The target is Antirepressor protein C-terminal domain-containing protein.

Target sequence: MMYPKLSGAEIDVLYKLYGYATKVLDLDFDDVPSKSGRDALIQKGYARRITGYHDNSKAWLLITPLGIDAYRHGIKTEWH

Starting binder sequence: MKKTPEQIIEEAADAIAQAVKNGEKTDEPIEYILDKIAELSAEGNDAETLLLGAFTFIHLHATEKGVSPEDARKARLKLKKAFKKRRQ

Co-folded model of the target and the binder:
């Protein structure tokens, strides 16, 4: 699997997202250190936006399995 | 075609979300997904990576079924606790 080099903004968002996942916390879609970093992760398939079925005013940001793999690869390689 | 570890966990997570939607106990589908994580881990997959993927799929499936965010979180917390208990 190929892991494209991530920007500092993407790495910052991915760190927060991974941490929330491990603690079983729900990350608000907009509570991110960088909205551009968030959107880039979504475009790469590392994160996903989801809204509540009967409450469109709330959205969450979830890490995907690809994002988990990218995070763990980044940690092992120190993001090189 | 053989299912990937991700597909196996995604399908198993759906059963948990369905039980929550139906107001049923989640004990059985939680034990099932833990069995799958253990099997996949023995094949070389990282068990914690699989668990985190399961959390995402439970949240996704529960949302698609109209389950509240709070109930989806409770199910993931129960899964996390059961996972930790097995590793003791």

All structures and outcomes described here are computed predictions, and none has been measured in an experiment.

What happens when Gly66, in a binder loop, changes to Pro? The variant ranks about the same as the parent sequence, meaning the best design so far, and is not kept. Flexible glycine and rigid proline both only graze the target's Tyr53.

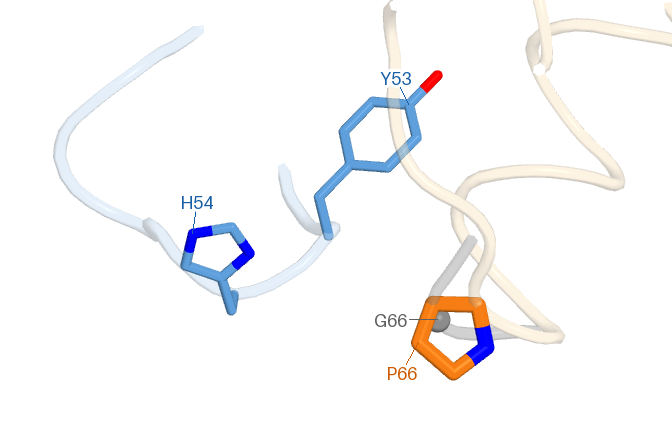
Binder Gly66 to Pro near target Tyr53 and His54, with the old side chain gray, the new one orange and target residues blue. These views use one predicted model apiece and draw its polar contacts as dashes; some don't hold up in repeat predictions, and the text doesn't count them.

How does the binder fare with Glu64 to Leu in helix 3 and Arg73 to Tyr in helix 4? The pair ranks far worse and is dropped. Glu64 only brushes target Arg48 and Tyr53, while Arg73 hydrogen-bonds to the backbone of target Val24. The variant cannot be placed reliably on the target, and neither substitution can be blamed alone.

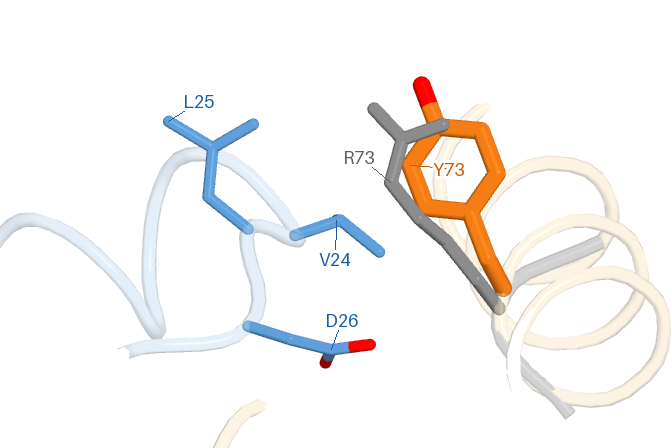
Binder Arg73 to Tyr, with target Val24, Leu25 and Asp26.

What about Leu52 to Trp in binder helix 3, together with Lys80 to His in helix 4? This is computed to be strongly unfavorable, so the parent sequence stays. Leu52 nestles among target Tyr18, Ala21, Thr22 and Ile68, and Lys80 touches target Val24 and hydrogen-bonds to the Thr22 backbone. No dependable binding arrangement emerges for the variant. Tryptophan may be too bulky for the leucine's niche, though its effect is not isolated.

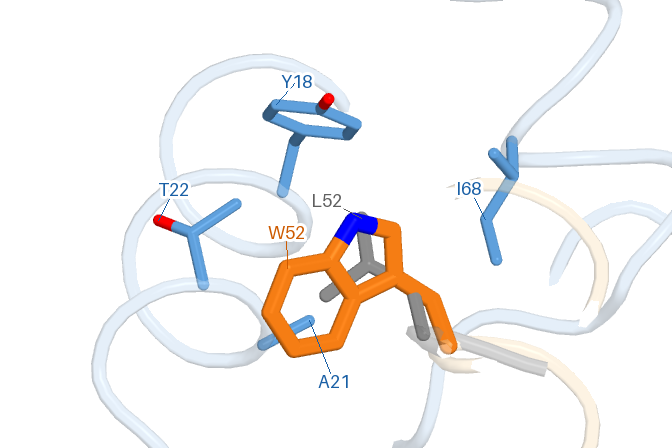
Binder Leu52 to Trp, with target Tyr18, Ala21, Thr22 and Ile68.

Where does Thr56 to Asn, in binder helix 3, rank? It ranks worse and is set aside. Asparagine keeps the hydrogen bond to the backbone of target Ile63 but rests against that residue instead of Leu62, and binder Lys80 loses touch with target Val24. Nonpolar contact with Leu62 may be what is missing.

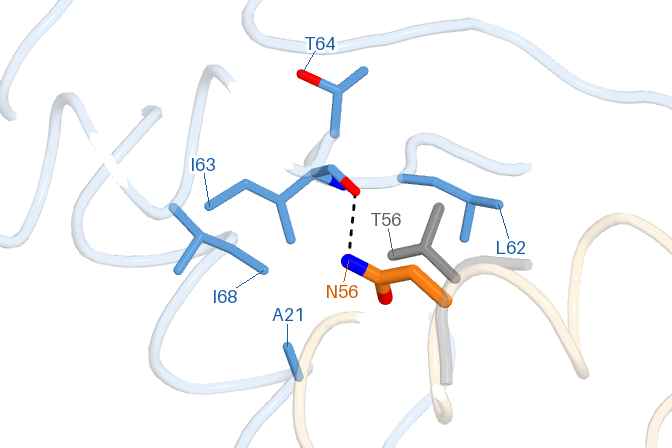
Binder Thr56 to Asn, with target Leu62, Ile63 and Thr64.

Does Glu64 to Asp in binder helix 3 matter? The ranking hardly moves, and Glu64 stays. The shorter acid still skims target Tyr53 and gives up only a marginal contact with Arg48.

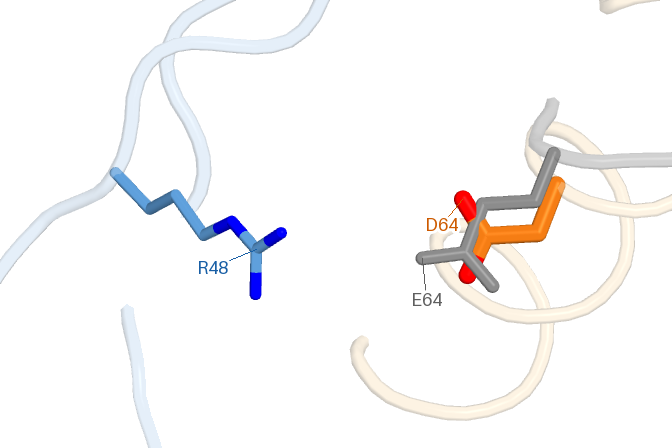
Binder Glu64 to Asp, with target Arg48.

What follows from Arg73 to His in binder helix 4? It is computed to be unfavorable and is not kept. Histidine preserves the hydrogen bond to the backbone of target Val24 and adds packing there, while binder His59 gains contact with target Ile50. These contacts do not explain the decline.

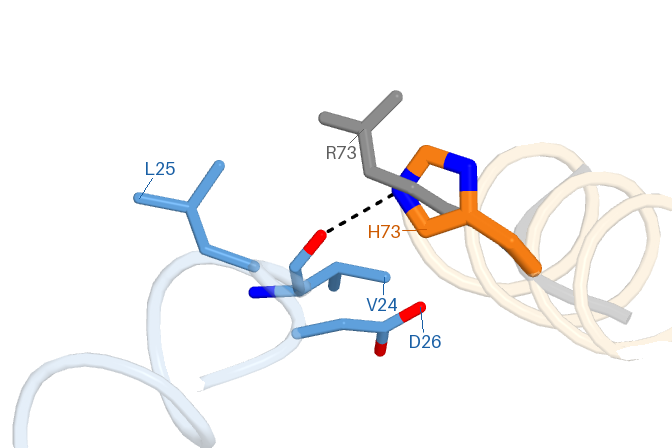
Binder Arg73 to His, with target Val24, Leu25 and Asp26.

How does Pro69 to Val in binder helix 4 compare? It ranks about level, leaving the parent sequence in place. Valine retains contact with target Trp60 and also reaches Asp26. Binder Arg73 trades its bond to target Val24 for a salt bridge with Asp26, and binder Thr49 leaves target Ile68, so gains and losses may cancel.

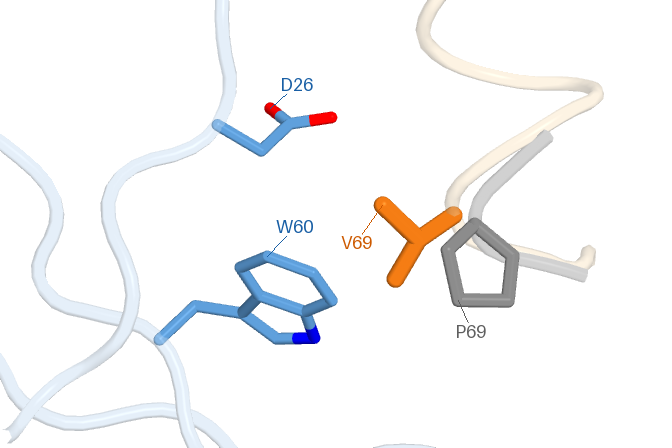
Binder Pro69 to Val, with target Asp26 and Trp60.

What does the binder substitution Thr56 to Ile do? The variant ranks worse and is dropped. Lacking a hydroxyl, isoleucine loses the hydrogen bond to the target's Ile63 backbone. It lies against target Ile63, Thor64's position in the adjoining loop and Ile68 but, like asparagine, abandons Leu62, again suggesting that this contact matters.

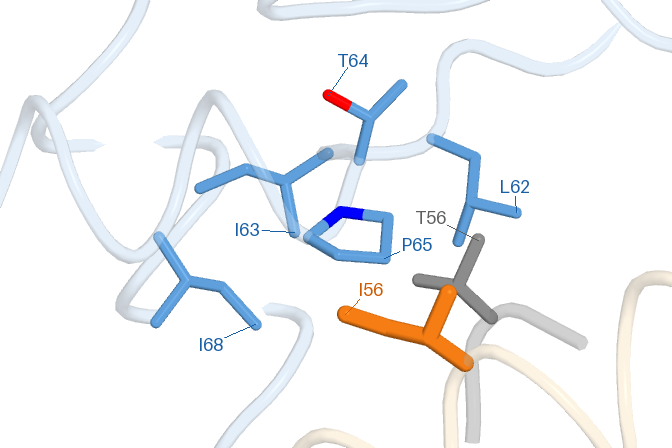
Binder Thr56 to Ile, with target Leu62, Ile63, Thr64 and Ile68.

What if the binder's Arg73 changes to Thr? The substitution is computed to be unfavorable, and Arg73 remains. Threonine scarcely reaches target Val24 and Asp26 and makes no backbone hydrogen bond. Since histidine keeps that bond and also ranks worse, arginine's length or charge may matter more in this parent sequence.

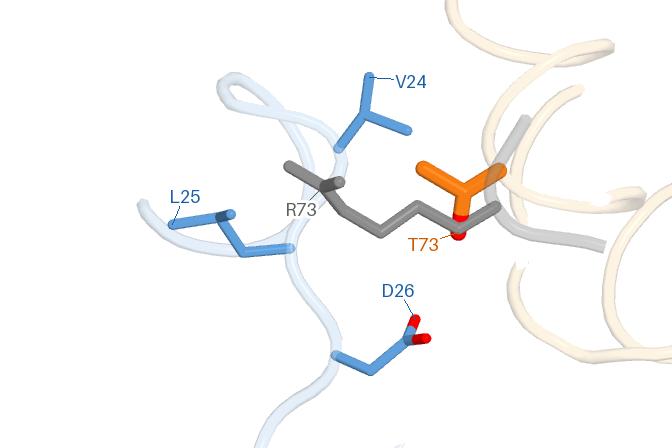
Binder Arg73 to Thr, with target Val24, Leu25 and Asp26.

How does His59 to Tyr in binder helix 3 fare? It ranks worse and is not carried forward. Histidine lies against target Trp60 and Leu62, whereas tyrosine keeps only Leu62. The likely cost is losing a contact with nothing to replace it.

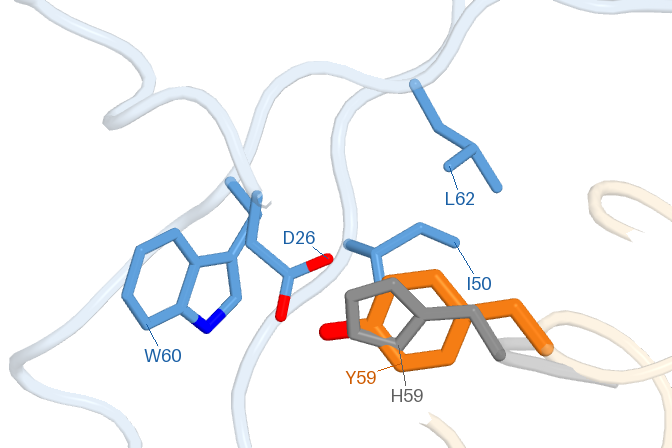
Binder His59 to Tyr, with target Asp26, Ile50, Trp60 and Leu62.

And His59 to Arg at the same position? This variant ranks far better and becomes the parent sequence. Arginine also keeps target Leu62 and gives up Trp60, but its long, positively charged side chain packs against target Asp26 and forms a salt bridge with it. That pairing probably drives the gain, which comes even though binder Lys80 loses contact with target Val24.

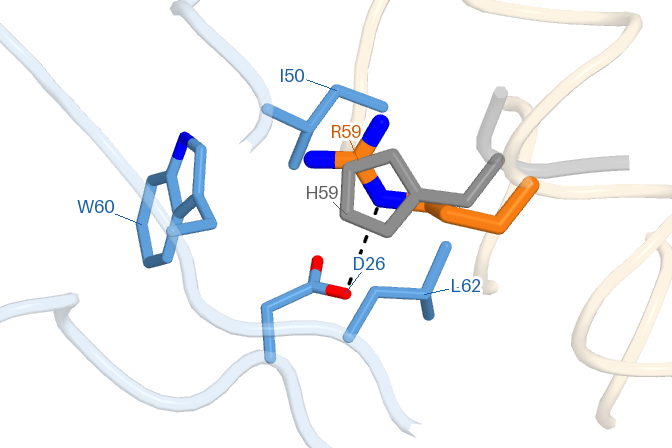
Binder His59 to Arg, with target Asp26, Ile50, Trp60 and Leu62.

What is the effect of Thr56 to Tyr in the binder? It is computed to be favorable and is carried forward. The hydrogen bond to the target's Ile63 backbone gives way to one with Arg48, and the ring spreads over target Arg48, Leu62, Thr64 and Pro65. Binder Leu60 loses contact with target Leu62. A broad ring with a polar tip seems to suit this patch, covering Leu62 while reaching a new partner.

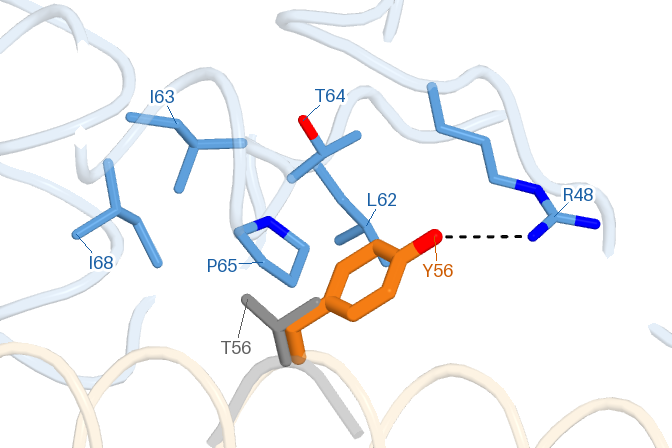
Binder Thr56 to Tyr, with target Arg48, Leu62, Thr64 and Pro65.

What comes of combining Asp46 to Asn, in a binder loop, with Thr63 to Asn in helix 3? The variant ranks better, and both substitutions join the parent sequence. Asn46 replaces a salt bridge to target Arg72 with a hydrogen bond. Where Thr63 only grazes target Ile50 and Thr51, Asn63 packs against Ile50 and hydrogen-bonds to the Thr51 backbone. Binder Arg59 also gains contact with target Trp60. The added contacts may outweigh the lost charge pair, but neither substitution can take sole credit.

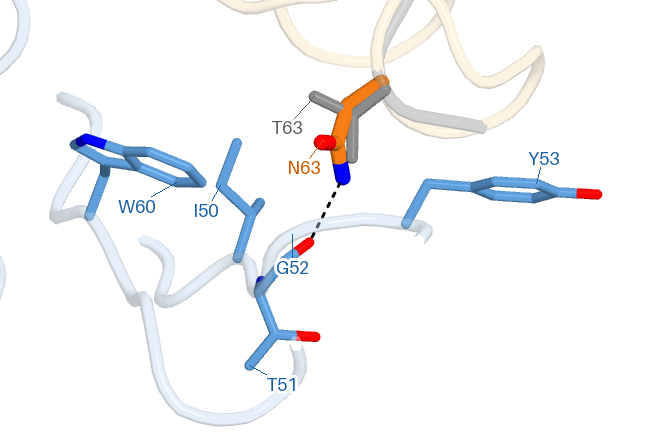
Binder Thr63 to Asn, with target Ile50, Thr51 and Trp60.

How does the binder respond to Tyr56 to Ile? The change is computed to be unfavorable, so Tyr56 stays. Isoleucine touches target Ile63, Thr64, Pro65 and Ile68 but loses Leu62 and both the packing and the hydrogen bond with Arg48. Binder Asn63 also leaves target Ile50. Binder Leu60 regains target Leu62, apparently without making up the difference.

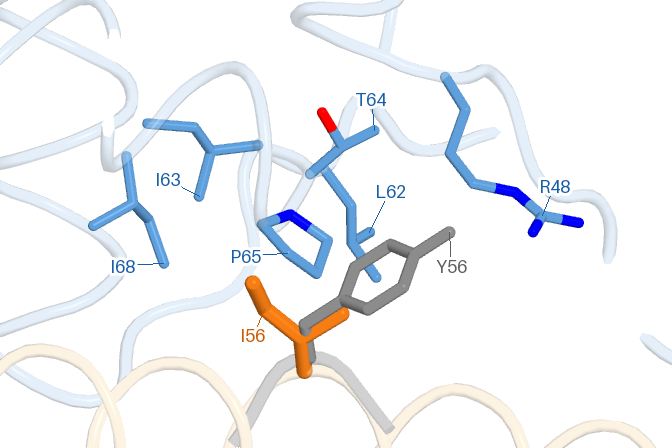
Binder Tyr56 to Ile, with target Arg48, Leu62, Pro65 and Ile68.

Where does Arg76 to Asn in binder helix 4 land? It ranks about the same and is not adopted. Contact with target Val24 survives, while the salt bridge to Asp26 disappears and binder Arg59 leaves target Trp60. With Arg59 already paired to that aspartate, a second bridge may add little.

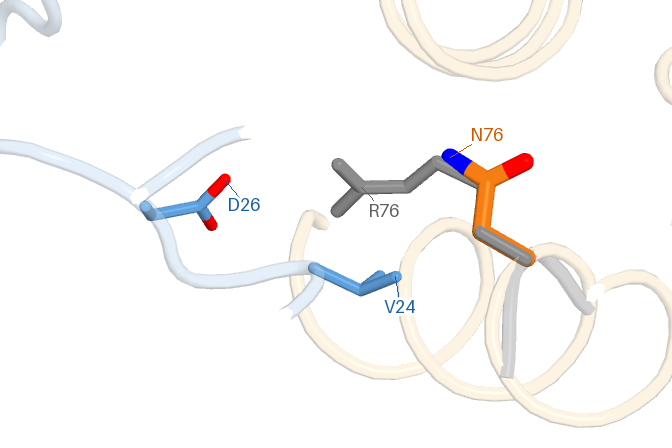
Binder Arg76 to Asn, with target Val24 and Asp26.

What happens with Thr49 to Asp in binder helix 3 plus Arg73 to Phe in helix 4? The pair is computed to be roughly neutral, and the parent sequence stands. Asp49 stays against target Ile68, hydrogen-bonds to Tyr18 and turns a hydrogen bond with Arg72 into a salt bridge, but binder Asn46 and Glu48 lose their links to that arginine. Phe73 packs against target Val24 instead of bonding to its backbone, and binder Arg59 loses target Trp60. These exchanges may offset one another.

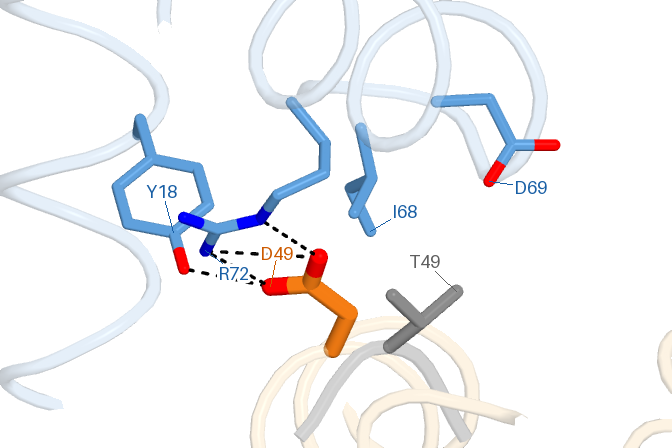
Binder Thr49 to Asp, with target Tyr18, Ile68 and Arg72.

Does Arg73 to Lys in the binder make a difference? The ranking is essentially unchanged, and arginine is retained. Lysine rests against target Val24 without the backbone hydrogen bond, suggesting that a long, positive side chain can do without that bond here.

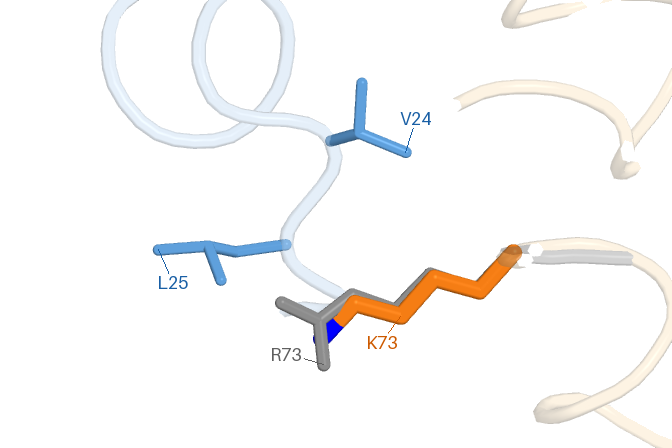
Binder Arg73 to Lys, with target Val24 and Leu25.

The best design overall carries Asp46 to Asn, Thr56 to Tyr, His59 to Arg and Thr63 to Asn. It ranks far better than the start, and its interface is predicted with confidence.

Final binder sequence: MKKTPEQIIEEAADAIAQAVKNGEKTDEPIEYILDKIAELSAEGNNAETLLLGAFYFIRLHANEKGVSPEDARKARLKLKKAFKKRRQ

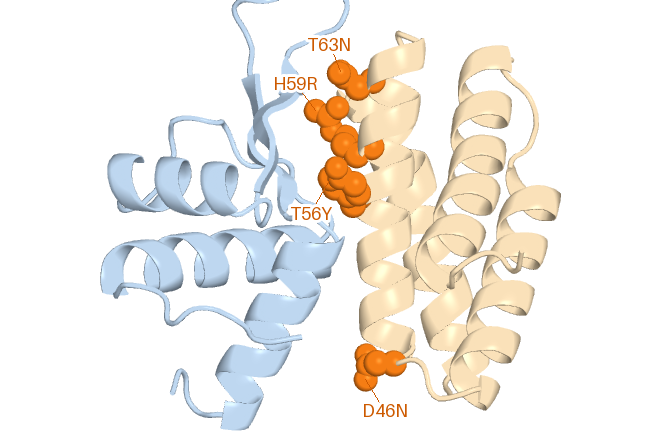
The final complex, with the target pale blue, the binder pale orange and side chains that differ from the start as orange spheres.

The predictions favor an interface carried by binder helix 3. The clearest preferences are arginine at position 59, pairing with target Asp26, and tyrosine at 56, covering target Leu62 and bonding to Arg48. Asparagines at 46 and 63 are favored as a pair, hydrogen-bonding to target Arg72 and the Thr51 backbone. Binder Leu52 sits among target Tyr18, Ala21, Thr22 and Ile68, while helix 4 lines target Val24, with arginine or lysine serving about equally at 73. Binder positions 64, 66, 69 and 76 tolerate the single substitutions tried.

The predictions argue against asparagine or isoleucine at 56, tyrosine at 59 and, at least in the starting binder, histidine or threonine at 73. Least favored are the pairings of Leu64 with Tyr73 and of Trp52 with His80.